User: The target is a TNase-like domain-containing protein from Actinomycetota.

Target sequence: MFIALISLLAVLSSCTSANSLQSDIATIVSVIDGDTIVLEVQNQTETVRLLGVDTPETVHPSKPIECFGPEASAFTKATLVKGSTVKLLRDVEPRDRFQRLLVYLFLADGTLFNQLLIDRGFARTLSIEPNTAFASQFATYESNAKDRRVGLWQYCER

Starting minibinder: QPFDAETILKALRKMLANGASEEEIEEYLQMVKKKGGDEAYEIFSEYAKEVIKRRKEREKENQ

The two are predicted to dock like this:
């Protein structure tokens, strides 16, 4: 009985450890650029930065618009439709130094949008400690996107 | 999903790179609107305008 309680607690602890990747439901408000979204979560408007990915820049005040940036922005807008519902999953560090919420974003069909950007050549990987839960998986998808020469790997490299 | 965003982006990028007129681009965007609605039209018309604007800016800087 005591060992069974420990086993139940261990299962809950495992779920709690996996649950360090905290999840929330959110509603899309707008898209700033390919990897930066405004959404509503828990009745608060949040600026969200997608973890593990770096879309070409379109809106930085001191940097030029990068190759494939407009394409990544349009793709994100067309996929993350205003008013639609998504699921957010957080990693270890919940916010960056600009107080943006750092998330993995799941579409209603379960698609990991961060990964979709990489897979289709709209983003490069960007792995920043301690938020590395998907770093190896994203690196594999990036390597495959490069090999297939899709998106930015077709139009921007060389 | 009634209209594939990747397909639309590929078509628009190709048309713009090949020097399609603004009338030709608008005709395509009307087809996008017919199948994807006003939101799809807004997204992809904004994209096309941005690409055209940047092309014009690069042409000015290179003169």
């Amino acid at each position: 009985m005591f060992i069974a309680l420990i086993s139940l607690l261990a299962v809950l602890s495992s779920c709690t450890s996996a649950n360090s990747l905290q999840s929330d439901i959110a509603t899309i408000v707008s898209v700033i650029d390919g990897d930066t979204i405004v959404l509503e979560v828990q009745n608060q408007t949040e600026t969200v930065r997608l973890l593990g990915v770096d879309t070409p820049e379109t809106v930085h005040p001191s940097k030029p618009i990068e190759c494939f940036g407009p394409e990544a922005s349009a793709f994100t807008k067309a996929t993350l439709v205003k008013g639609s519902t998504v699921k957010l999953l957080r990693d270890v560090e919940p916010r960056d130094r600009f107080q943006r919420l750092l998330v993995y974003l799941f579409l209603a069909d379960g698609t990991l949008f961060n990964q979709l950007l990489i897979d289709r050549g709209f983003a490069r990987t960007l792995s920043i400690e301690p938020n590395t839960a998907f770093a190896s998986q994203f690196a594999t998808y990036e390597s495959n996107a490069k090999d297939r020469r899709v998106g930015l790997w077709q139009y921007c490299e060389r | 999903q009634p209209f594939d965003a990747e397909t639309i982006l590929k078509a628009l990028r190709k048309m713009l790179a090949n020097g399609a007129s603004e009338e030709e681009i608008e005709e395509y965007l009307q087809m996008v609107k017919k199948k994807g609605g006003d939101e799809a039209y807004e997204i992809f018309s904004e994209y096309a305008k941005e690409v055209i604007k940047r092309r014009k800016e690069r042409e000015k800087e290179n003169q």

Reply: All structures and binding effects here are computed estimates, which only experiments could confirm.

User: The first step is I43->F in the binder. What happens?

Reply: I43, on helix 3, rests against target A74, K77 and A78. The mutant underperforms the start badly in silico, with no reliable pose. The ring is probably too bulky here.

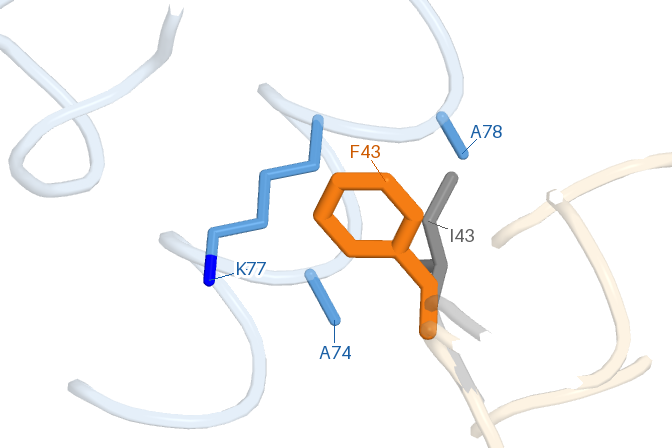
I43->F overlaid on the earlier pose near target A74, K77 and A78, with the old side chain gray, the new orange and target residues blue. These views use one predicted model apiece and draw its polar contacts as dashes; the text follows the consensus of the predictions, so the two can differ.

User: What about R13->V + R54->Q?

Reply: R13, on helix 1, touches target F68 and Y155 and salt-bridges E71; R54, on helix 3, grazes target I65, E66 and P70. Predicted performance is level, so the parent sequence stays. V13 keeps both aromatic contacts and Q54 meets target I65, suggesting the salt bridge is dispensable.

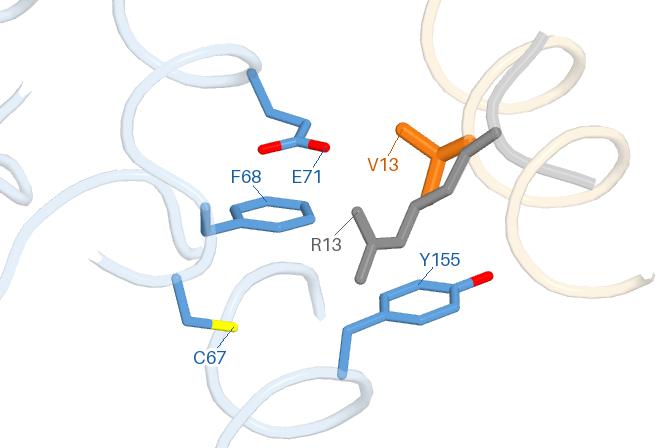
R13->V beside target F68, E71 and Y155.

User: And E6->F + E39->V + I43->D + Y47->E?

Reply: E6, on helix 1, touches target F75 and F122 and salt-bridges R120. Flanking I43, E39 skims target V81 and K82, while Y47 contacts target P70 and hydrogen-bonds to E71. This variant heavily underperforms in silico and cannot be placed confidently. New carboxylates facing a largely nonpolar patch and target E71 may contribute.

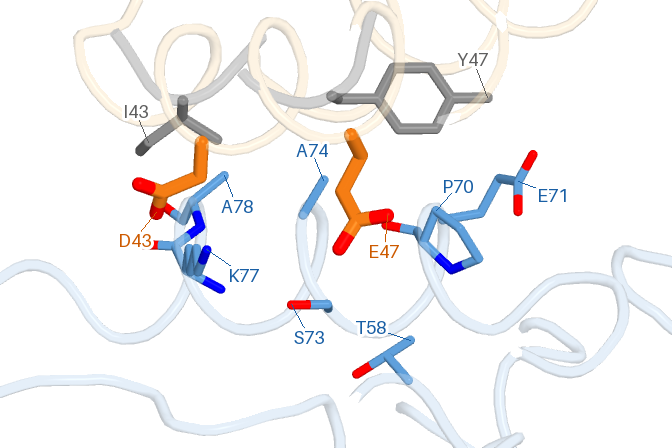
Y47->E + I43->D overlaid on the earlier pose near target P70, E71, A74 and K77.

User: How does L9->F + E46->D do?

Reply: L9, on helix 1, lies against target E71 and F122; E46, on helix 3, has no lasting contact. In silico, the pair underperforms by a wide margin. No dependable pose emerges, perhaps because phenylalanine overfills the leucine's space.

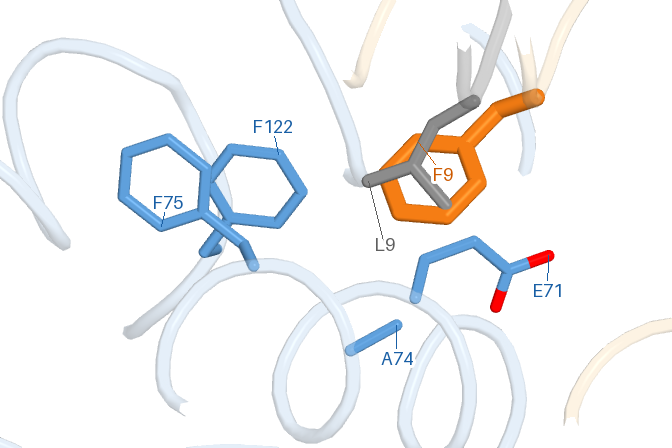
L9->F among target E71, A74, F75 and F122.

User: What does A5->P + I43->V do?

Reply: A5, early in helix 1, touches target F75, and I43 meets target A74, K77 and A78. The pair outperforms in silico and becomes the parent sequence. P5 adds target A78 as V43 releases it, and binder E39 now engages target V81 and K82, hydrogen-bonding to the latter's backbone. Proline often suits a helix's first turn, and valine may let helix 3 settle closer, but neither is tested alone.

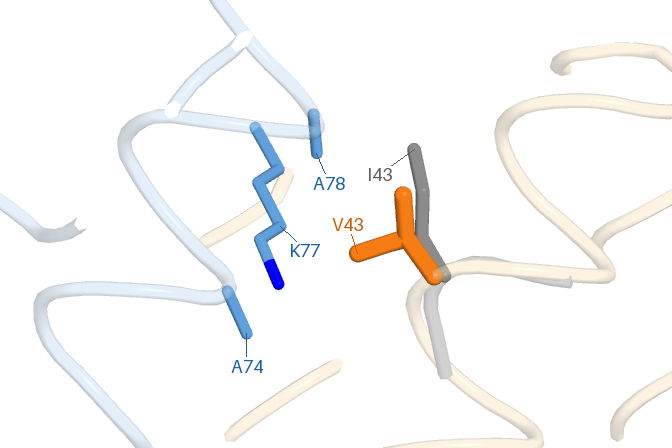
I43->V near target A74, K77 and A78.

User: And E6->D + E39->A?

Reply: E6 holds the salt bridge to target R120, and E39 has those new contacts. The result underperforms severely in silico, lacking a trustworthy pose. The shorter side chains may no longer reach their partners.

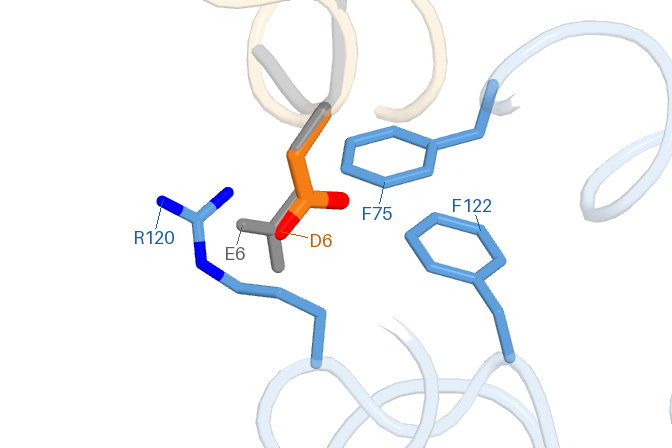
E6->D near target F75, R120 and F122.

User: What about F44->R + Y47->F?

Reply: F44, on helix 3, touches target A78; Y47 covers target P70 and A74 and hydrogen-bonds to E71. This step greatly underperforms in silico, leaving the placement uncertain. Either burying a charge or deleting the hydroxyl could be responsible.

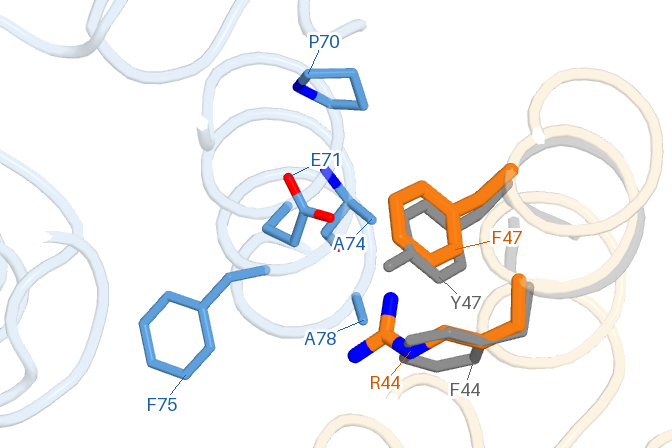
Y47->F + F44->R overlaid on the earlier pose near target P70, E71 and A78.

User: How about K10->M + R13->V?

Reply: K10, on helix 1, has no stable partner, while R13 contacts target F68, E71 and Y155. Together the mutations outperform in silico and are kept. M10 reaches target F68 and Y155, and V13 retains Y155, though binder E6 and E39 lose some packing. Since R13->V belonged to a neutral pair earlier, methionine against the aromatic rings is the likelier benefit.

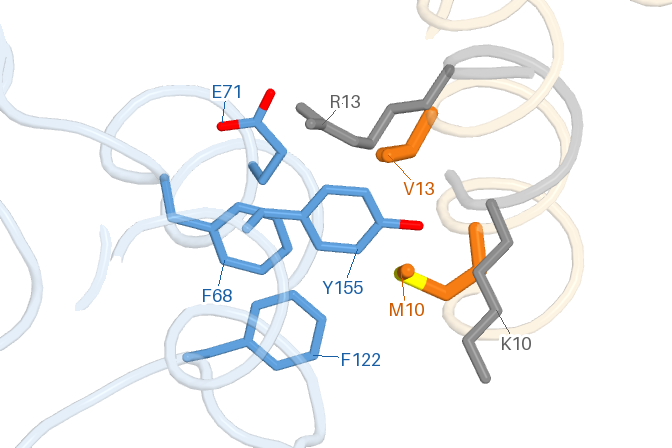
R13->V + K10->M near target F68, E71 and Y155.

User: What follows from D4->T + A17->H + A40->L + V51->K?

Reply: D4 in a loop, A17 on helix 1 and A40 on helix 3 lack regular contacts; V51, further along helix 3, brushes target E71. Outperforming in silico, this becomes the parent sequence. L40 touches target A78 and K51 salt-bridges target E71, while T4 and H17 remain unengaged and binder E39 loses its hydrogen bond. The added packing and charge pairing plausibly help, though their shares are unknown.

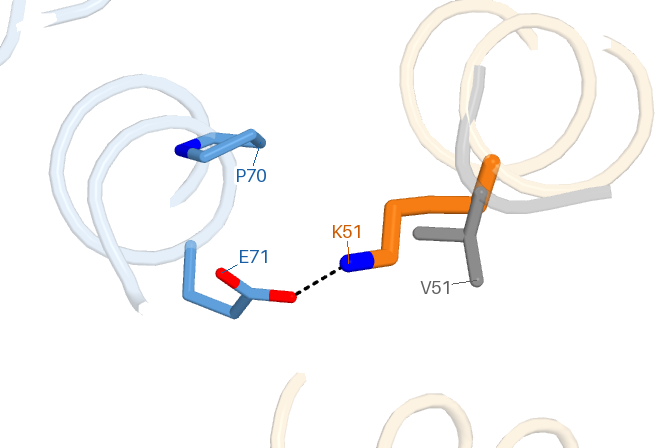
V51->K beside target P70 and E71.

User: And P5->V + L9->Y + M10->Y + R54->H?

Reply: P5 touches target F75 and A78, L9 target E71, F75 and F122, and M10 target F68 and Y155; R54 grazes target I65. The variant underperforms sharply in silico. Its pose changes, with V5 on target K87 and F106 and Y9 on target L89 and A133. Two tyrosines may crowd the original site.

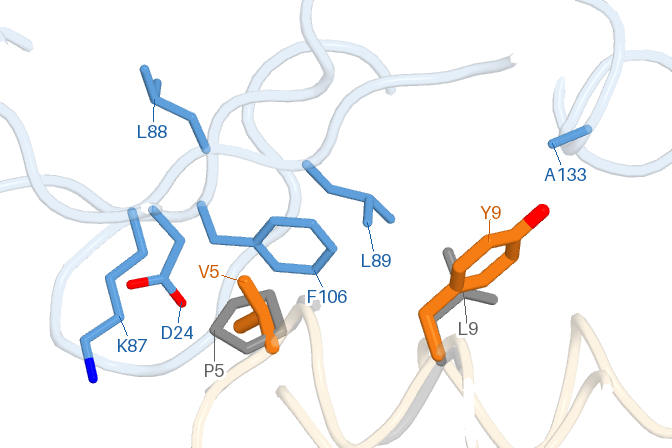
P5->V + L9->Y, with the old binder overlaid on the new pose, near target K87, L89, F106 and A133.

User: What about E39->K?

Reply: E39 now only skims target V81 and K82. The mutant ties in silico and is not kept. K39 leans on target V81, and the tolerated reversal suggests charge matters little here.

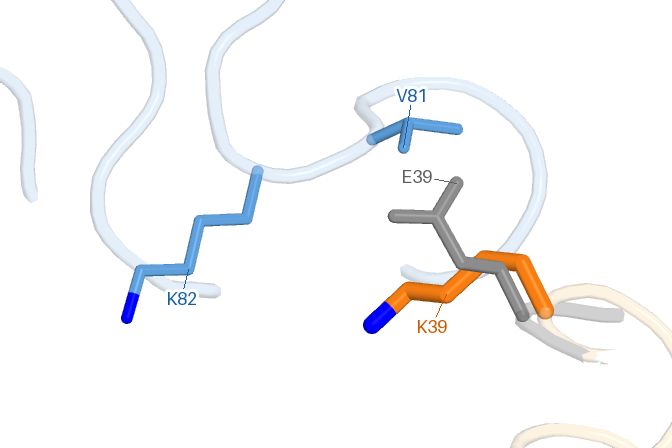
E39->K beside target V81 and K82.

User: And E39->L + R54->K?

Reply: Both original residues make glancing contacts, E39 with target V81 and K82, R54 with target I65. The pair underperforms in silico. L39 just brushes target V81 and K54 has no consistent partner; these small changes do not explain the decline.

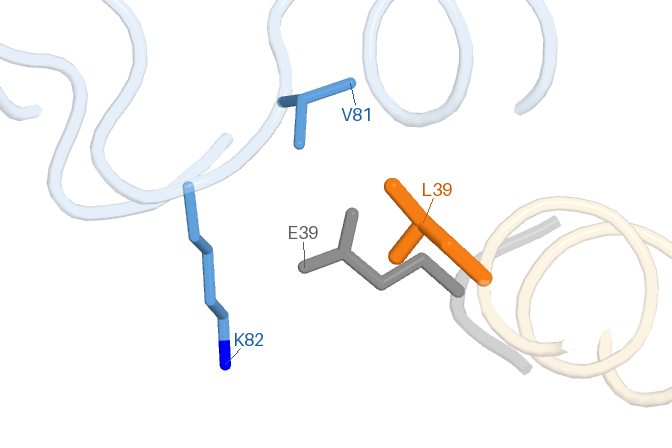
E39->L beside target V81 and K82.

User: How does E39->Y fare?

Reply: Again the mutation replaces a glutamate loosely touching target V81 and K82. It outperforms in silico and is carried forward. Y39 lies against target A78 and V81 and hydrogen-bonds to the backbone of target K77, although V43 loses target A74. Tyrosine probably fits because it combines a broad packing surface with a well-placed hydroxyl.

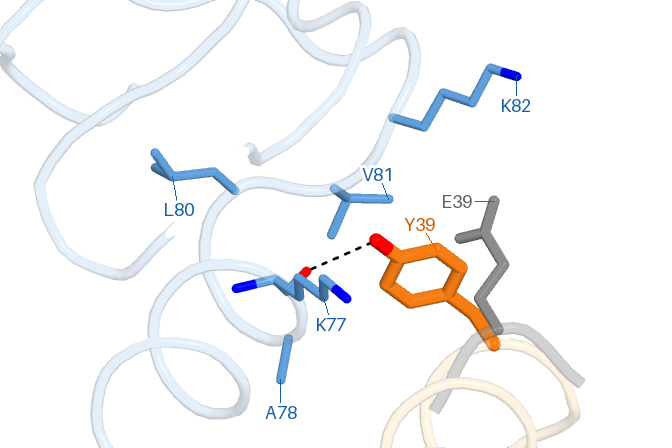
E39->Y near target K77, A78 and V81.

User: What about E57->A?

Reply: E57, on helix 3, makes no sustained target contact. Performance is about unchanged in silico, and the parent sequence stands. M10 loses target Y155, but A57 is also unengaged, so this position probably lies outside the interface.

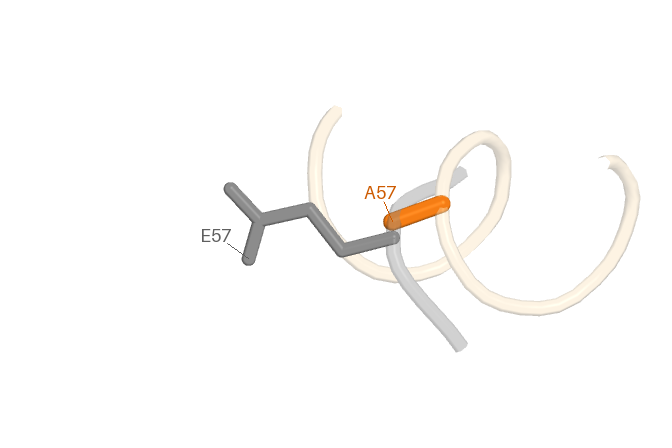
E57->A, with no target residue close enough to draw.

User: And K51->M?

Reply: K51 salt-bridges target E71. The mutant matches the parent sequence in silico and is set aside. M51 meets target P70 instead, and M10 loses target Y155. Nonpolar contact may offset the missing charge pair.

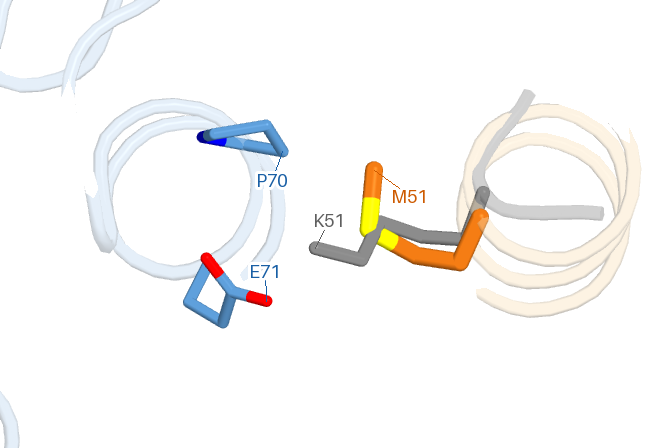
K51->M beside target P70 and E71.

User: What does E24->Q + E50->F do?

Reply: Neither E24, on helix 2, nor E50, on helix 3, currently holds a target contact. The outcome is a draw in silico, so neither mutation is kept. Q24 stays unengaged, F50 covers target I65 and P70, and V43 regains target A74, while M10 loses target Y155. Extra contact at this edge apparently adds little.

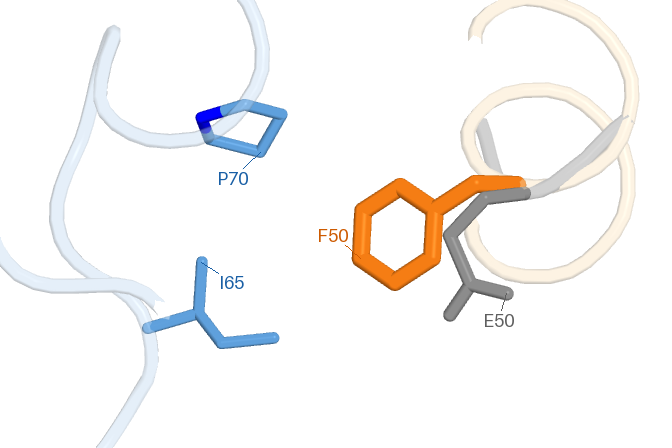
E50->F near target I65 and P70.

User: How about L9->H + L40->W + Y47->R + R54->W?

Reply: L9 contacts target E71, F75 and F122, L40 target A78, and Y47 target P70, E71 and A74; R54 skims target I65. In silico this underperforms drastically, without a credible pose. Polar replacements in the center or tryptophan's bulk could disrupt the fit.

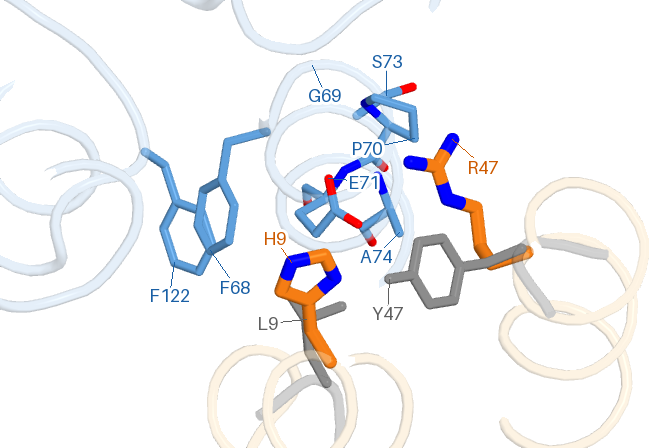
L9->H + Y47->R overlaid on the earlier pose near target P70, E71, A74 and F122.

User: And K14->L + F44->Y + Y47->F + R54->M?

Reply: K14, on helix 1, grazes target Y155, and R54 target I65; F44 touches target A78, and Y47 hydrogen-bonds to target E71. The set strongly underperforms in silico, with no reliable placement. Losing the Y47 hydroxyl is again a suspect, but that mutation never appears alone.

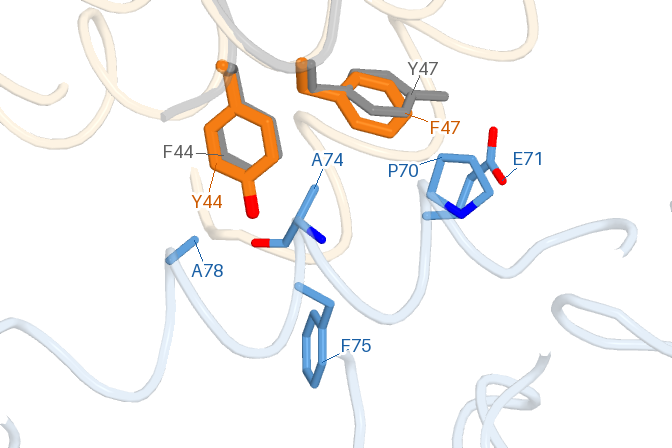
Y47->F + F44->Y overlaid on the earlier pose near target P70, E71 and A78.

User: Which design comes out best, and what does this target want?

Reply: The best is the parent sequence reached with E39->Y: QPFTPETILMALVKMLHNGASEEEIEEYLQMVKKKGGDYLYEVFSEYAKEKIKRRKEREKENQ

It carries D4->T + A5->P + K10->M + R13->V + A17->H + E39->Y + A40->L + I43->V + V51->K and far outperforms the start in silico, with a confidently predicted interface.

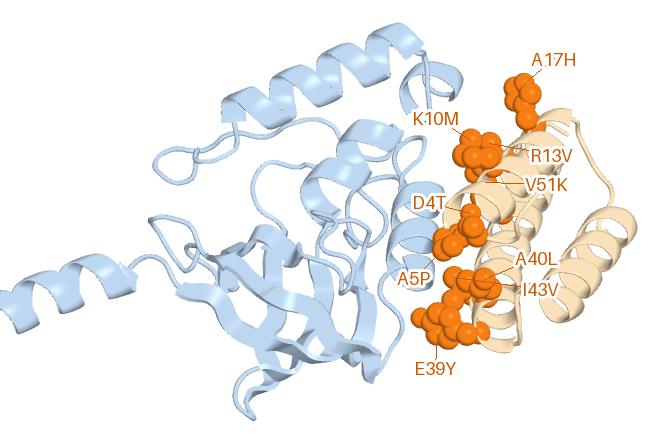
The final complex, with the target pale blue, the binder pale orange and side chains that differ from the start as orange spheres.

On binder helix 1, the predictions favor small to medium nonpolar side chains facing the target's aromatic rings: P5 and L9 around target F75 and F122, and M10 and V13 against target F68 and Y155. Alongside them, E6 pairs with target R120.

On helix 3, they favor Y39, L40, a compact V43 and F44 around target A78, with Y39 hydrogen-bonded to the target's K77 backbone and Y47 to target E71. Binder E46 and K51 salt-bridge target K77 and E71 respectively, though methionine does about as well at 51.

The clearest thing to avoid is phenylalanine at binder position 43. The predictions also disfavor rings at 9 and replacements of E6, F44 or Y47, although that evidence comes only from combined mutations.